A minibinder for a helical surface of HEPN

The surface this binder covered was a mostly helical patch on HEPN, a protein from Methanomicrobiales. A leucine and two alanines gave the patch a nonpolar center, and around them lay polar and charged side chains, including a glutamine, an arginine and a glutamate.

The target sequence, which may be one domain of the protein, was: MTRAESNLYRARLGRVTEKILFEDLCYDCQQTAEKSLKGLLIALDIESPRTHNIGNLFRLLHNAGVFIPQPVLAGSALTEYAVNTRYPGDYDPVSEEDYENALLMAVEVFSWVRSKLSTLDGRNLYPDS

The starting minibinder, 63 residues long, was: SNPMIRTMRIFLKHPVDPAVMAMAIGQAEEAIKKGQVTEAEARELTKLSKRLTAKIEEAARNQ

The two are predicted to dock like this:
Amino acid sequence: MTRAESNLYRARLGRVTEKILFEDLCYDCQQTAEKSLKGLLIALDIESPRTHNIGNLFRLLHNAGVFIPQPVLAGSALTEYAVNTRYPGDYDPVSEEDYENALLMAVEVFSWVRSKLSTLDGRNLYPDS
Amino acid sequence: SNPMIRTMRIFLKHPVDPAVMAMAIGQAEEAIKKGQVTEAEARELTKLSKRLTAKIEEAARNQ
Repeated sequence: MTRAESNLYRARLGRVTEKILFEDLCYDCQQTAEKSLKGLLIALDIESPRTHNIGNLFRLLHNAGVFIPQPVLAGSALTEYAVNTRYPGDYDPVSEEDYENALLMAVEVFSWVRSKLSTLDGRNLYPDS
Repeated sequence: SNPMIRTMRIFLKHPVDPAVMAMAIGQAEEAIKKGQVTEAEARELTKLSKRLTAKIEEAARNQ
């Protein structure tokens, strides 16, 4: 979770200088979601594939019986931001609205995973003592 | 605004895994059955779900 939190913190700063692109901030949002979900898979003892596809990580959690709320599922749209070296014309430029949506999605995924991990840690610490 | 409506609009605008779109549709249907949304929200969710279903079916044909 430390690495995911670091990415989220950078994304939350916004364009603190004009040299920081919305694309870079959205990449940090995708990394936040990917690292958070992989951390949850590890905590659930589910084998995590080497992938940037957020949807694939959601499928693994779903197949394991984990309910994923709608605001968290929206994070699947972050997958497109995993590619740092996209050619011009392969996609529309990232807008401020896209960044705001990406940030909201990253926060939702991170917070949900943190809550799930906290619940799991509570069970492990006090399993019926 | 309703987070399910917002999510489905995002999924219509961006590339998203078809299985995830199906999960969103299923959750919306469940919320409607349980009366967890307003009538206006139910109408919008139904409309968006039809559009997402068409997108899922198109992806399956282009496999």

All the structures and effects on binding described here were computed, and none was measured at the bench. A script chose the binder's mutations and made each mutant from the best design so far, which we will call the template.

The binder met the target with two helices and the loop between them. Its first helix lay against target Q70, P71, L73 and A74. Its loop reached target A77, E80 and R59, and its second helix ran from target G55 past H62 and back to Q70.

We began with F11→H in the first helix and A28→M in the second. F11 had rested on target L73 and A74, while A28 only grazed target Q70. The mutant ranked far lower than the template. H11 kept target A74 but lost L73, and binder T7 lost its hydrogen bond to the backbone of target Q70. A polar ring probably suited this nonpolar spot poorly, though the methionine may have shared the blame.

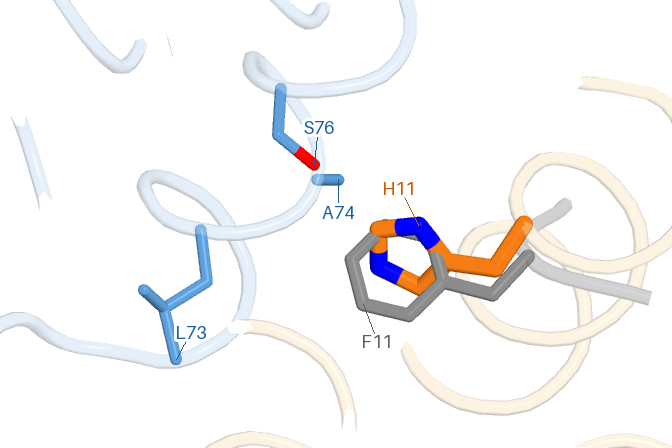
F11→H beside target L73, A74 and S76, with the old side chain in gray, the new one in orange and target residues in blue. In every panel, a dashed line is a polar contact in that particular model; the description keeps to bonds found in a majority of the models.

Next came I10→R and A24→Y. I10, in the first helix, had brushed target A77, and the backbone of A24, in the second, had hydrogen-bonded to target Q70. This pair was predicted to be very damaging. R10 made only glancing contacts, and Y24 lay on target Q70 and L73 without that hydrogen bond. Binder T7, F11 and P15 each lost a contact, suggesting that the large ring had wedged the surfaces apart.

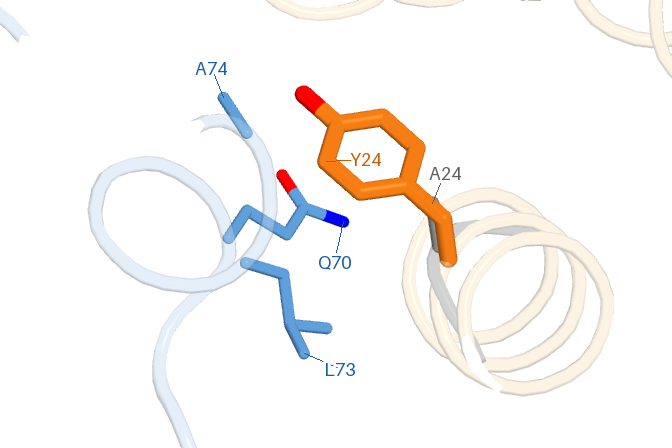
A24→Y with target Q70, L73 and A74.

The third mutant combined R6→K in the first helix with V16→W in the loop. R6 had hydrogen-bonded to target N101, and V16 had sat against target A77. The combination was expected to hurt badly. The binder could no longer be placed reliably, so there were no new contacts to read. Tryptophan may simply have been too bulky for the loop.

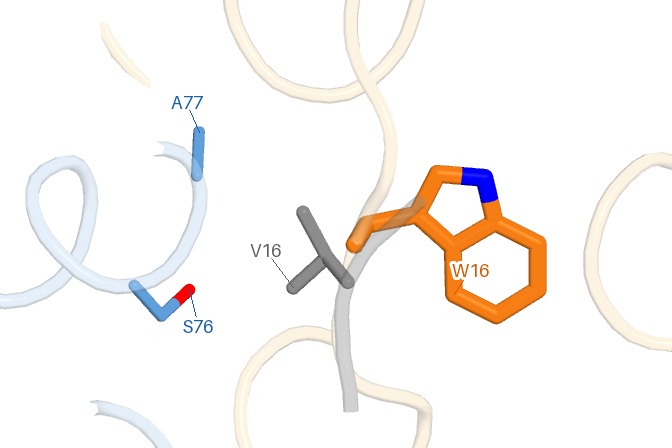
V16→W near target S76 and A77.

M4→R, I10→V and H14→F then came together. M4 had leaned on target Q70 and I10 had skimmed A77, while the loop's H14 covered target A77 and hydrogen-bonded to E80. This mutant ranked lower. R4 still met target Q70 and V10 remained peripheral. F14 touched both of the histidine's partners, but phenylalanine has no polar group to offer a glutamate, and the missing hydrogen bond was a plausible cost.

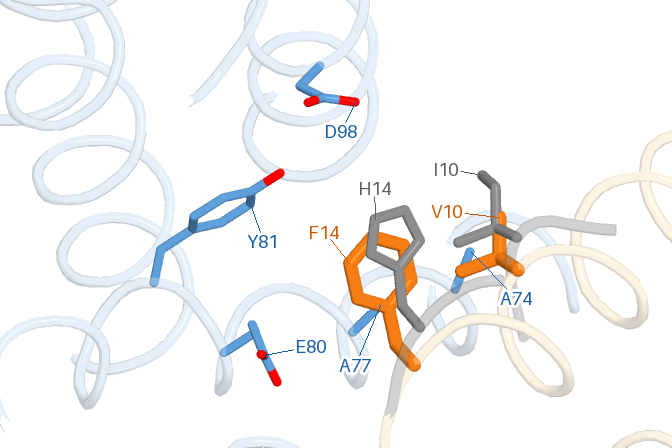
H14→F and I10→V with target residues including A74, A77 and E80.

Another mutant brought in two tyrosines, F11→Y and M23→Y. F11 had covered target L73 and A74, and M23, in the second helix, had stretched across target R59, H62 and L73. The result was computed to be strongly unfavorable, with no dependable arrangement of the complex. Extra bulk and hydroxyl groups around target L73 may have been hard to bury, but neither tyrosine was tested alone.

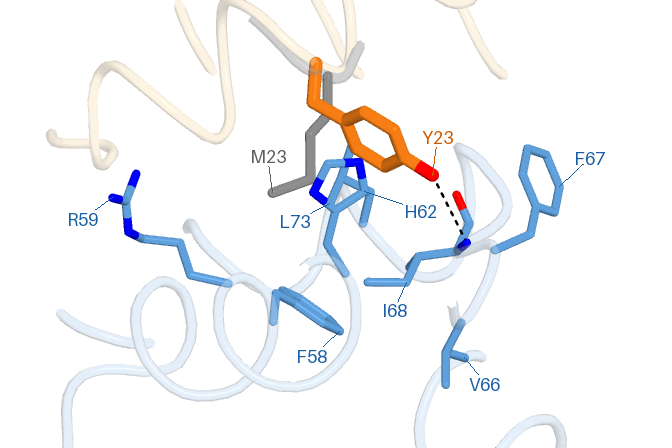
M23→Y among target residues including F58, R59, H62 and L73.

D17→S and A19→K changed the junction of the loop and second helix. D17 had formed a salt bridge with target R59, and A19 had rested against that same arginine. These mutations were expected to hurt. S17 found no steady partner, and K19 put its positive charge close to target R59. Removing an attraction while adding a repulsion seemed the likely trouble.

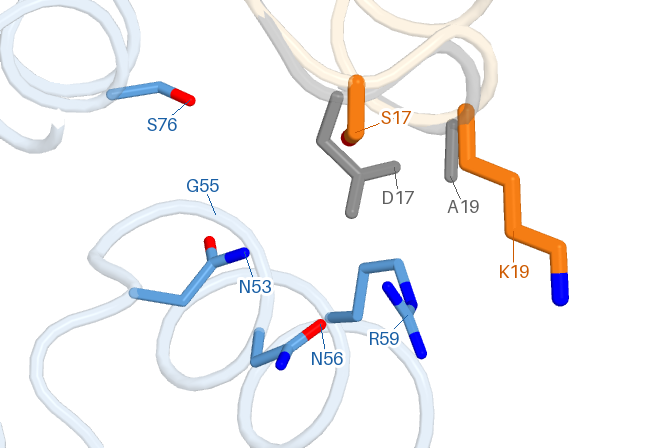
D17→S and A19→K with target N53, G55, N56, R59 and S76.

The following mutant carried V16→A, D17→N and A28→S. On the target, V16 had contacted A77, D17 had paired with R59, and A28 had just reached Q70. It ranked below the template. N17 hydrogen-bonded to the backbone of target G55, and S28 to target Q70, but A16 hardly met the surface and binder P15 came away from target E80. The new polar contacts apparently did not repay a looser loop and a lost charge.

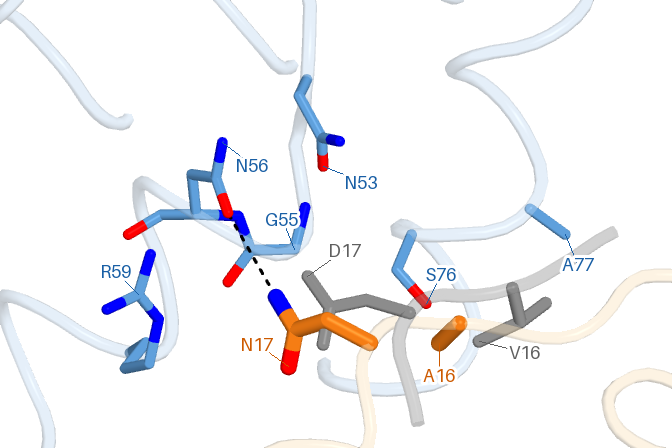
D17→N and V16→A with target residues including G55, R59, S76 and A77.

V20→G and A24→S both fell in the second helix. V20 had nestled among target G55, F58, L73 and S76, and A24 had made its backbone hydrogen bond to target Q70. The pair was computed to be unfavorable. S24 also bonded to target Q70, but G20 kept only faint contacts. Glycine probably left the valine's space unfilled, and it also tends to weaken helices.

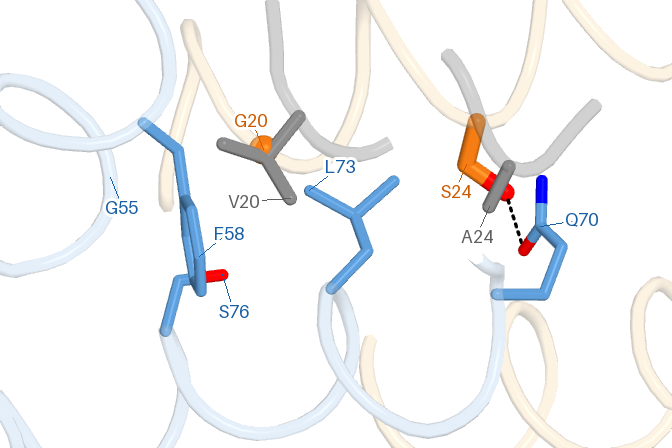
V20→G and A24→S with target G55, F58, Q70, L73 and S76.

The same helix next received A19→D and G26→S. A19 had touched target R59, and G26 had no lasting target contact. The mutations were predicted to be tolerated, ranking about level with the template, which was kept. D19 added a salt bridge to target R59, while S26 stayed out of the interface. Such a bridge may bring little when water already satisfies both charges.

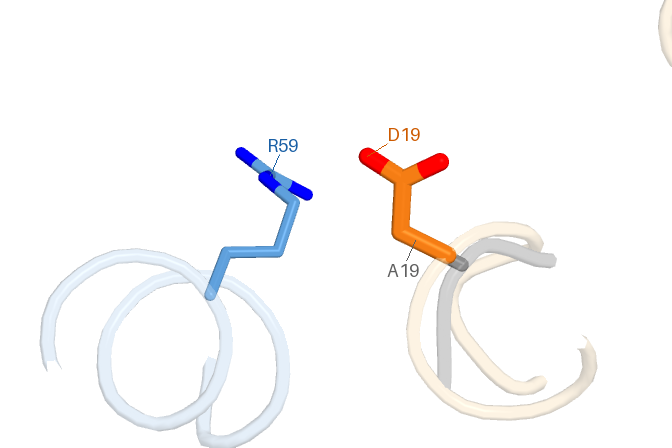
A19→D beside target R59.

R6→S, V16→I and A24→P involved both helices and the loop. The old residues had contacted target N101, A77 and Q70, respectively. This mutant ranked much lower, and its position on the target was uncertain. Proline within a helix was the natural suspect, since it cannot donate a backbone hydrogen bond, but the other two mutations could not be cleared.

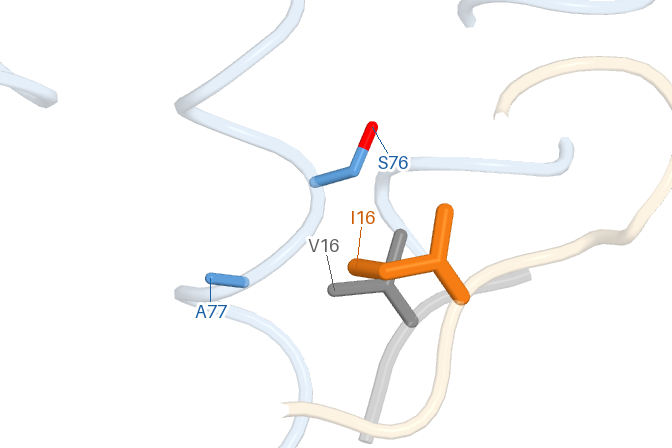
V16→I near target S76 and A77.

Then we came to F11→V, P15→S and V16→G. F11 had lain on target L73 and A74, P15 on target E80, and V16 on target A77. The set was predicted to be severely damaging. V11 and S15 made only slight contact, G16 made no steady contact, and binder V20 lost target L73. Trimming all three likely removed too much nonpolar surface and made the loop more flexible.

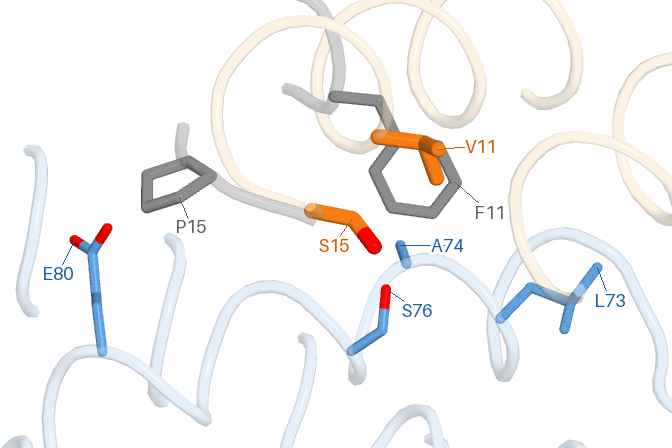
F11→V and P15→S with target L73, A74, S76 and E80.

The next mutant combined F11→L, D17→E and M23→I. F11 had covered target L73 and A74, D17 had bridged to target R59, and M23 had spanned target R59, H62 and L73. It ranked higher and became the template, carrying all three mutations forward. E17 gave up the salt bridge, hydrogen-bonding to target N53 and lying against G55. I23 kept target H62 and L73, and binder Q27 gained a hydrogen bond to target Q70. L11 only grazed target L73 and S76, so neither the aromatic ring nor the salt bridge was indispensable. Keeping each position's chemistry while changing its shape may have let the binder settle better, though no single mutation could take the credit.

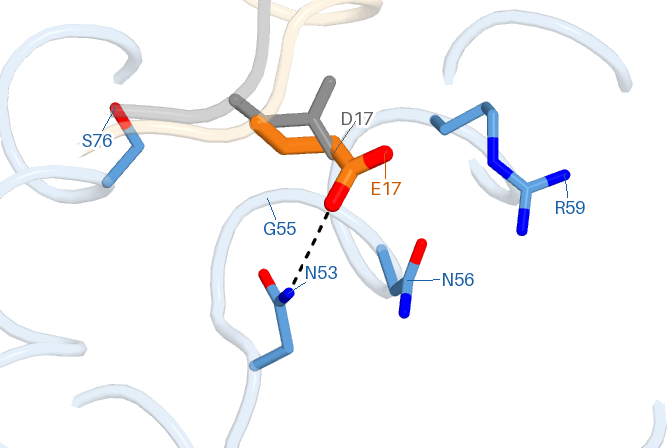
D17→E with target N53, G55, N56, R59 and S76.

On this template came M8→F in the first helix and A22→R in the second. Neither old residue had a steady partner on the target. The pair was expected to help, and both mutations joined the template. F8 lightly brushed target Q70, and R22 made no lasting contact, so the contacts did not explain the gain.

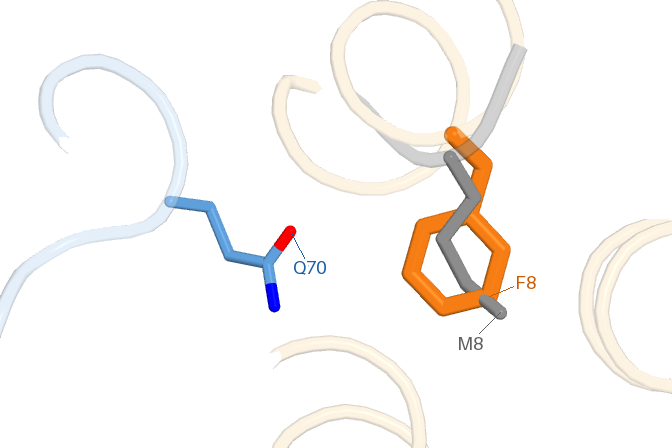
M8→F near target Q70.

P3→I and M4→Y altered the beginning of the first helix, where P3 had rested on target P71 and M4 on target Q70. This mutant was predicted to be advantageous and became the template in turn. I3 and Y4 kept the same partners. Their larger side chains may have covered those residues more fully, although no new contact accounted for the result.

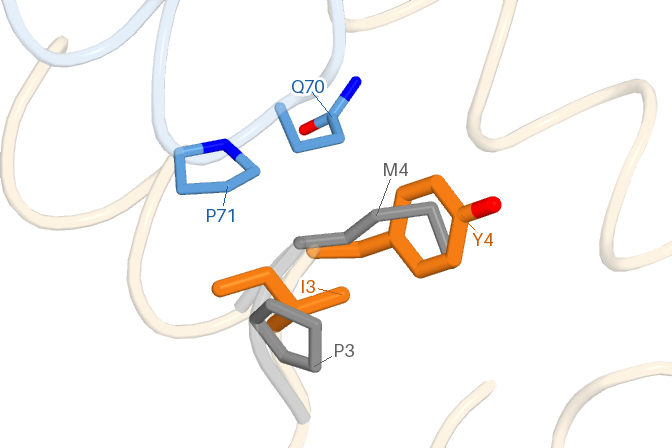
P3→I and M4→Y beside target Q70 and P71.

Y4→L, T7→Y and A28→H followed. Y4 had leaned on target Q70, T7 had fitted against target Q70 and A74 while hydrogen-bonding to the Q70 backbone, and A28 had no steady contact. The trio was computed to be highly unfavorable, and no trustworthy model of the complex emerged. A tyrosine probably could not reproduce the small threonine's close fit, though its effect was not isolated.

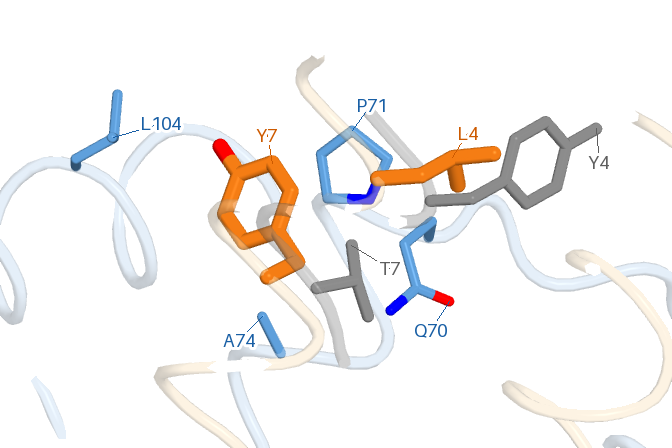
T7→Y and Y4→L with target Q70, P71, A74 and L104.

Another pair in the first helix was F8→Y and I10→S. F8 had skimmed target Q70, and I10 by now sat against target A74 and M105. The mutant fell far below the template in rank. Y8 touched as lightly as before, but S10 scarcely reached the isoleucine's partners. Binder T7 lost target A74, and binder Q27 lost its hydrogen bond to target Q70. Losing nonpolar support at position 10 may have unsettled the helix, and the added hydroxyl at position 8 may also have mattered.

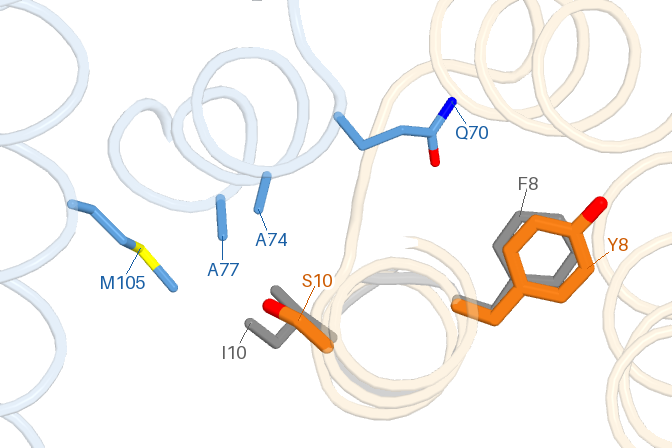
I10→S and F8→Y with target Q70, A74, A77 and M105.

Back in the second helix, V20→I was paired with A28→H. V20 had occupied the space among target G55, F58, L73 and S76, while A28 had no regular partner. These mutations were expected to hurt greatly. I20 lost target F58, H28 brushed target Q70, and the hydrogen bond from binder Q27 to that glutamine disappeared. Isoleucine may have overfilled the space, or histidine may have disturbed its neighbor.

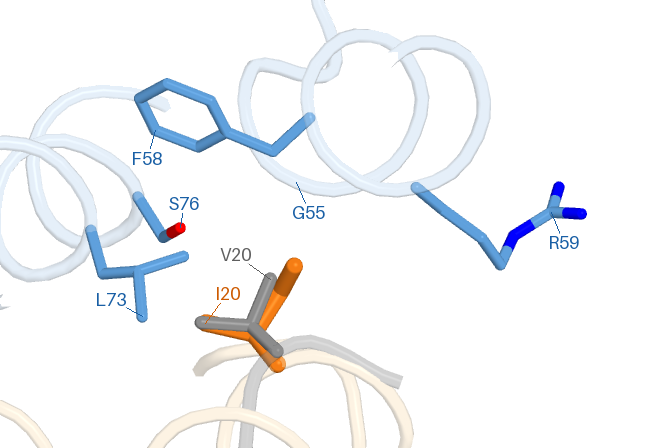
V20→I with target G55, F58, R59, L73 and S76.

The best design overall therefore carried P3→I, M4→Y, M8→F, F11→L, D17→E, A22→R and M23→I. It ranked far higher than the start, and its interface was predicted with confidence.

Its sequence was: SNIYIRTFRILLKHPVEPAVMRIAIGQAEEAIKKGQVTEAEARELTKLSKRLTAKIEEAARNQ

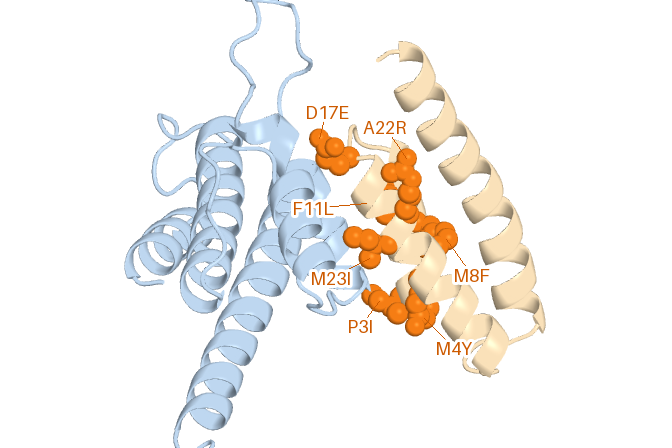
The whole final complex, with the target in pale blue, the binder in pale orange and side chains that differ from the start as orange spheres.

So what did this target want? Since mutations always came in groups, each preference was an inference. The predictions favored moderately sized nonpolar side chains over the center: binder V20 among target G55, F58, L73 and S76, binder I23 on target H62 and L73, and binder I10 on target A74 and M105, with leucine sufficient at position 11. At the edge, they favored binder I3 and Y4 over target P71 and Q70. Binder T7, A24 and Q27 surrounded target Q70 with hydrogen bonds. The favored loop kept P15 and V16, with H14 bonding to target E80 and an acidic E17 reaching target N53.

The predictions disfavored mutants with bulky rings at binder positions 7, 16, 23 or 24, polar residues at 10 or 11, or a positive charge facing target R59. They also disfavored glycine at 16 or 20 and proline within the second helix. Every mutant that replaced binder V16, V20, A24 or A28 ranked lower, so the predictions favored leaving those small nonpolar residues as they were.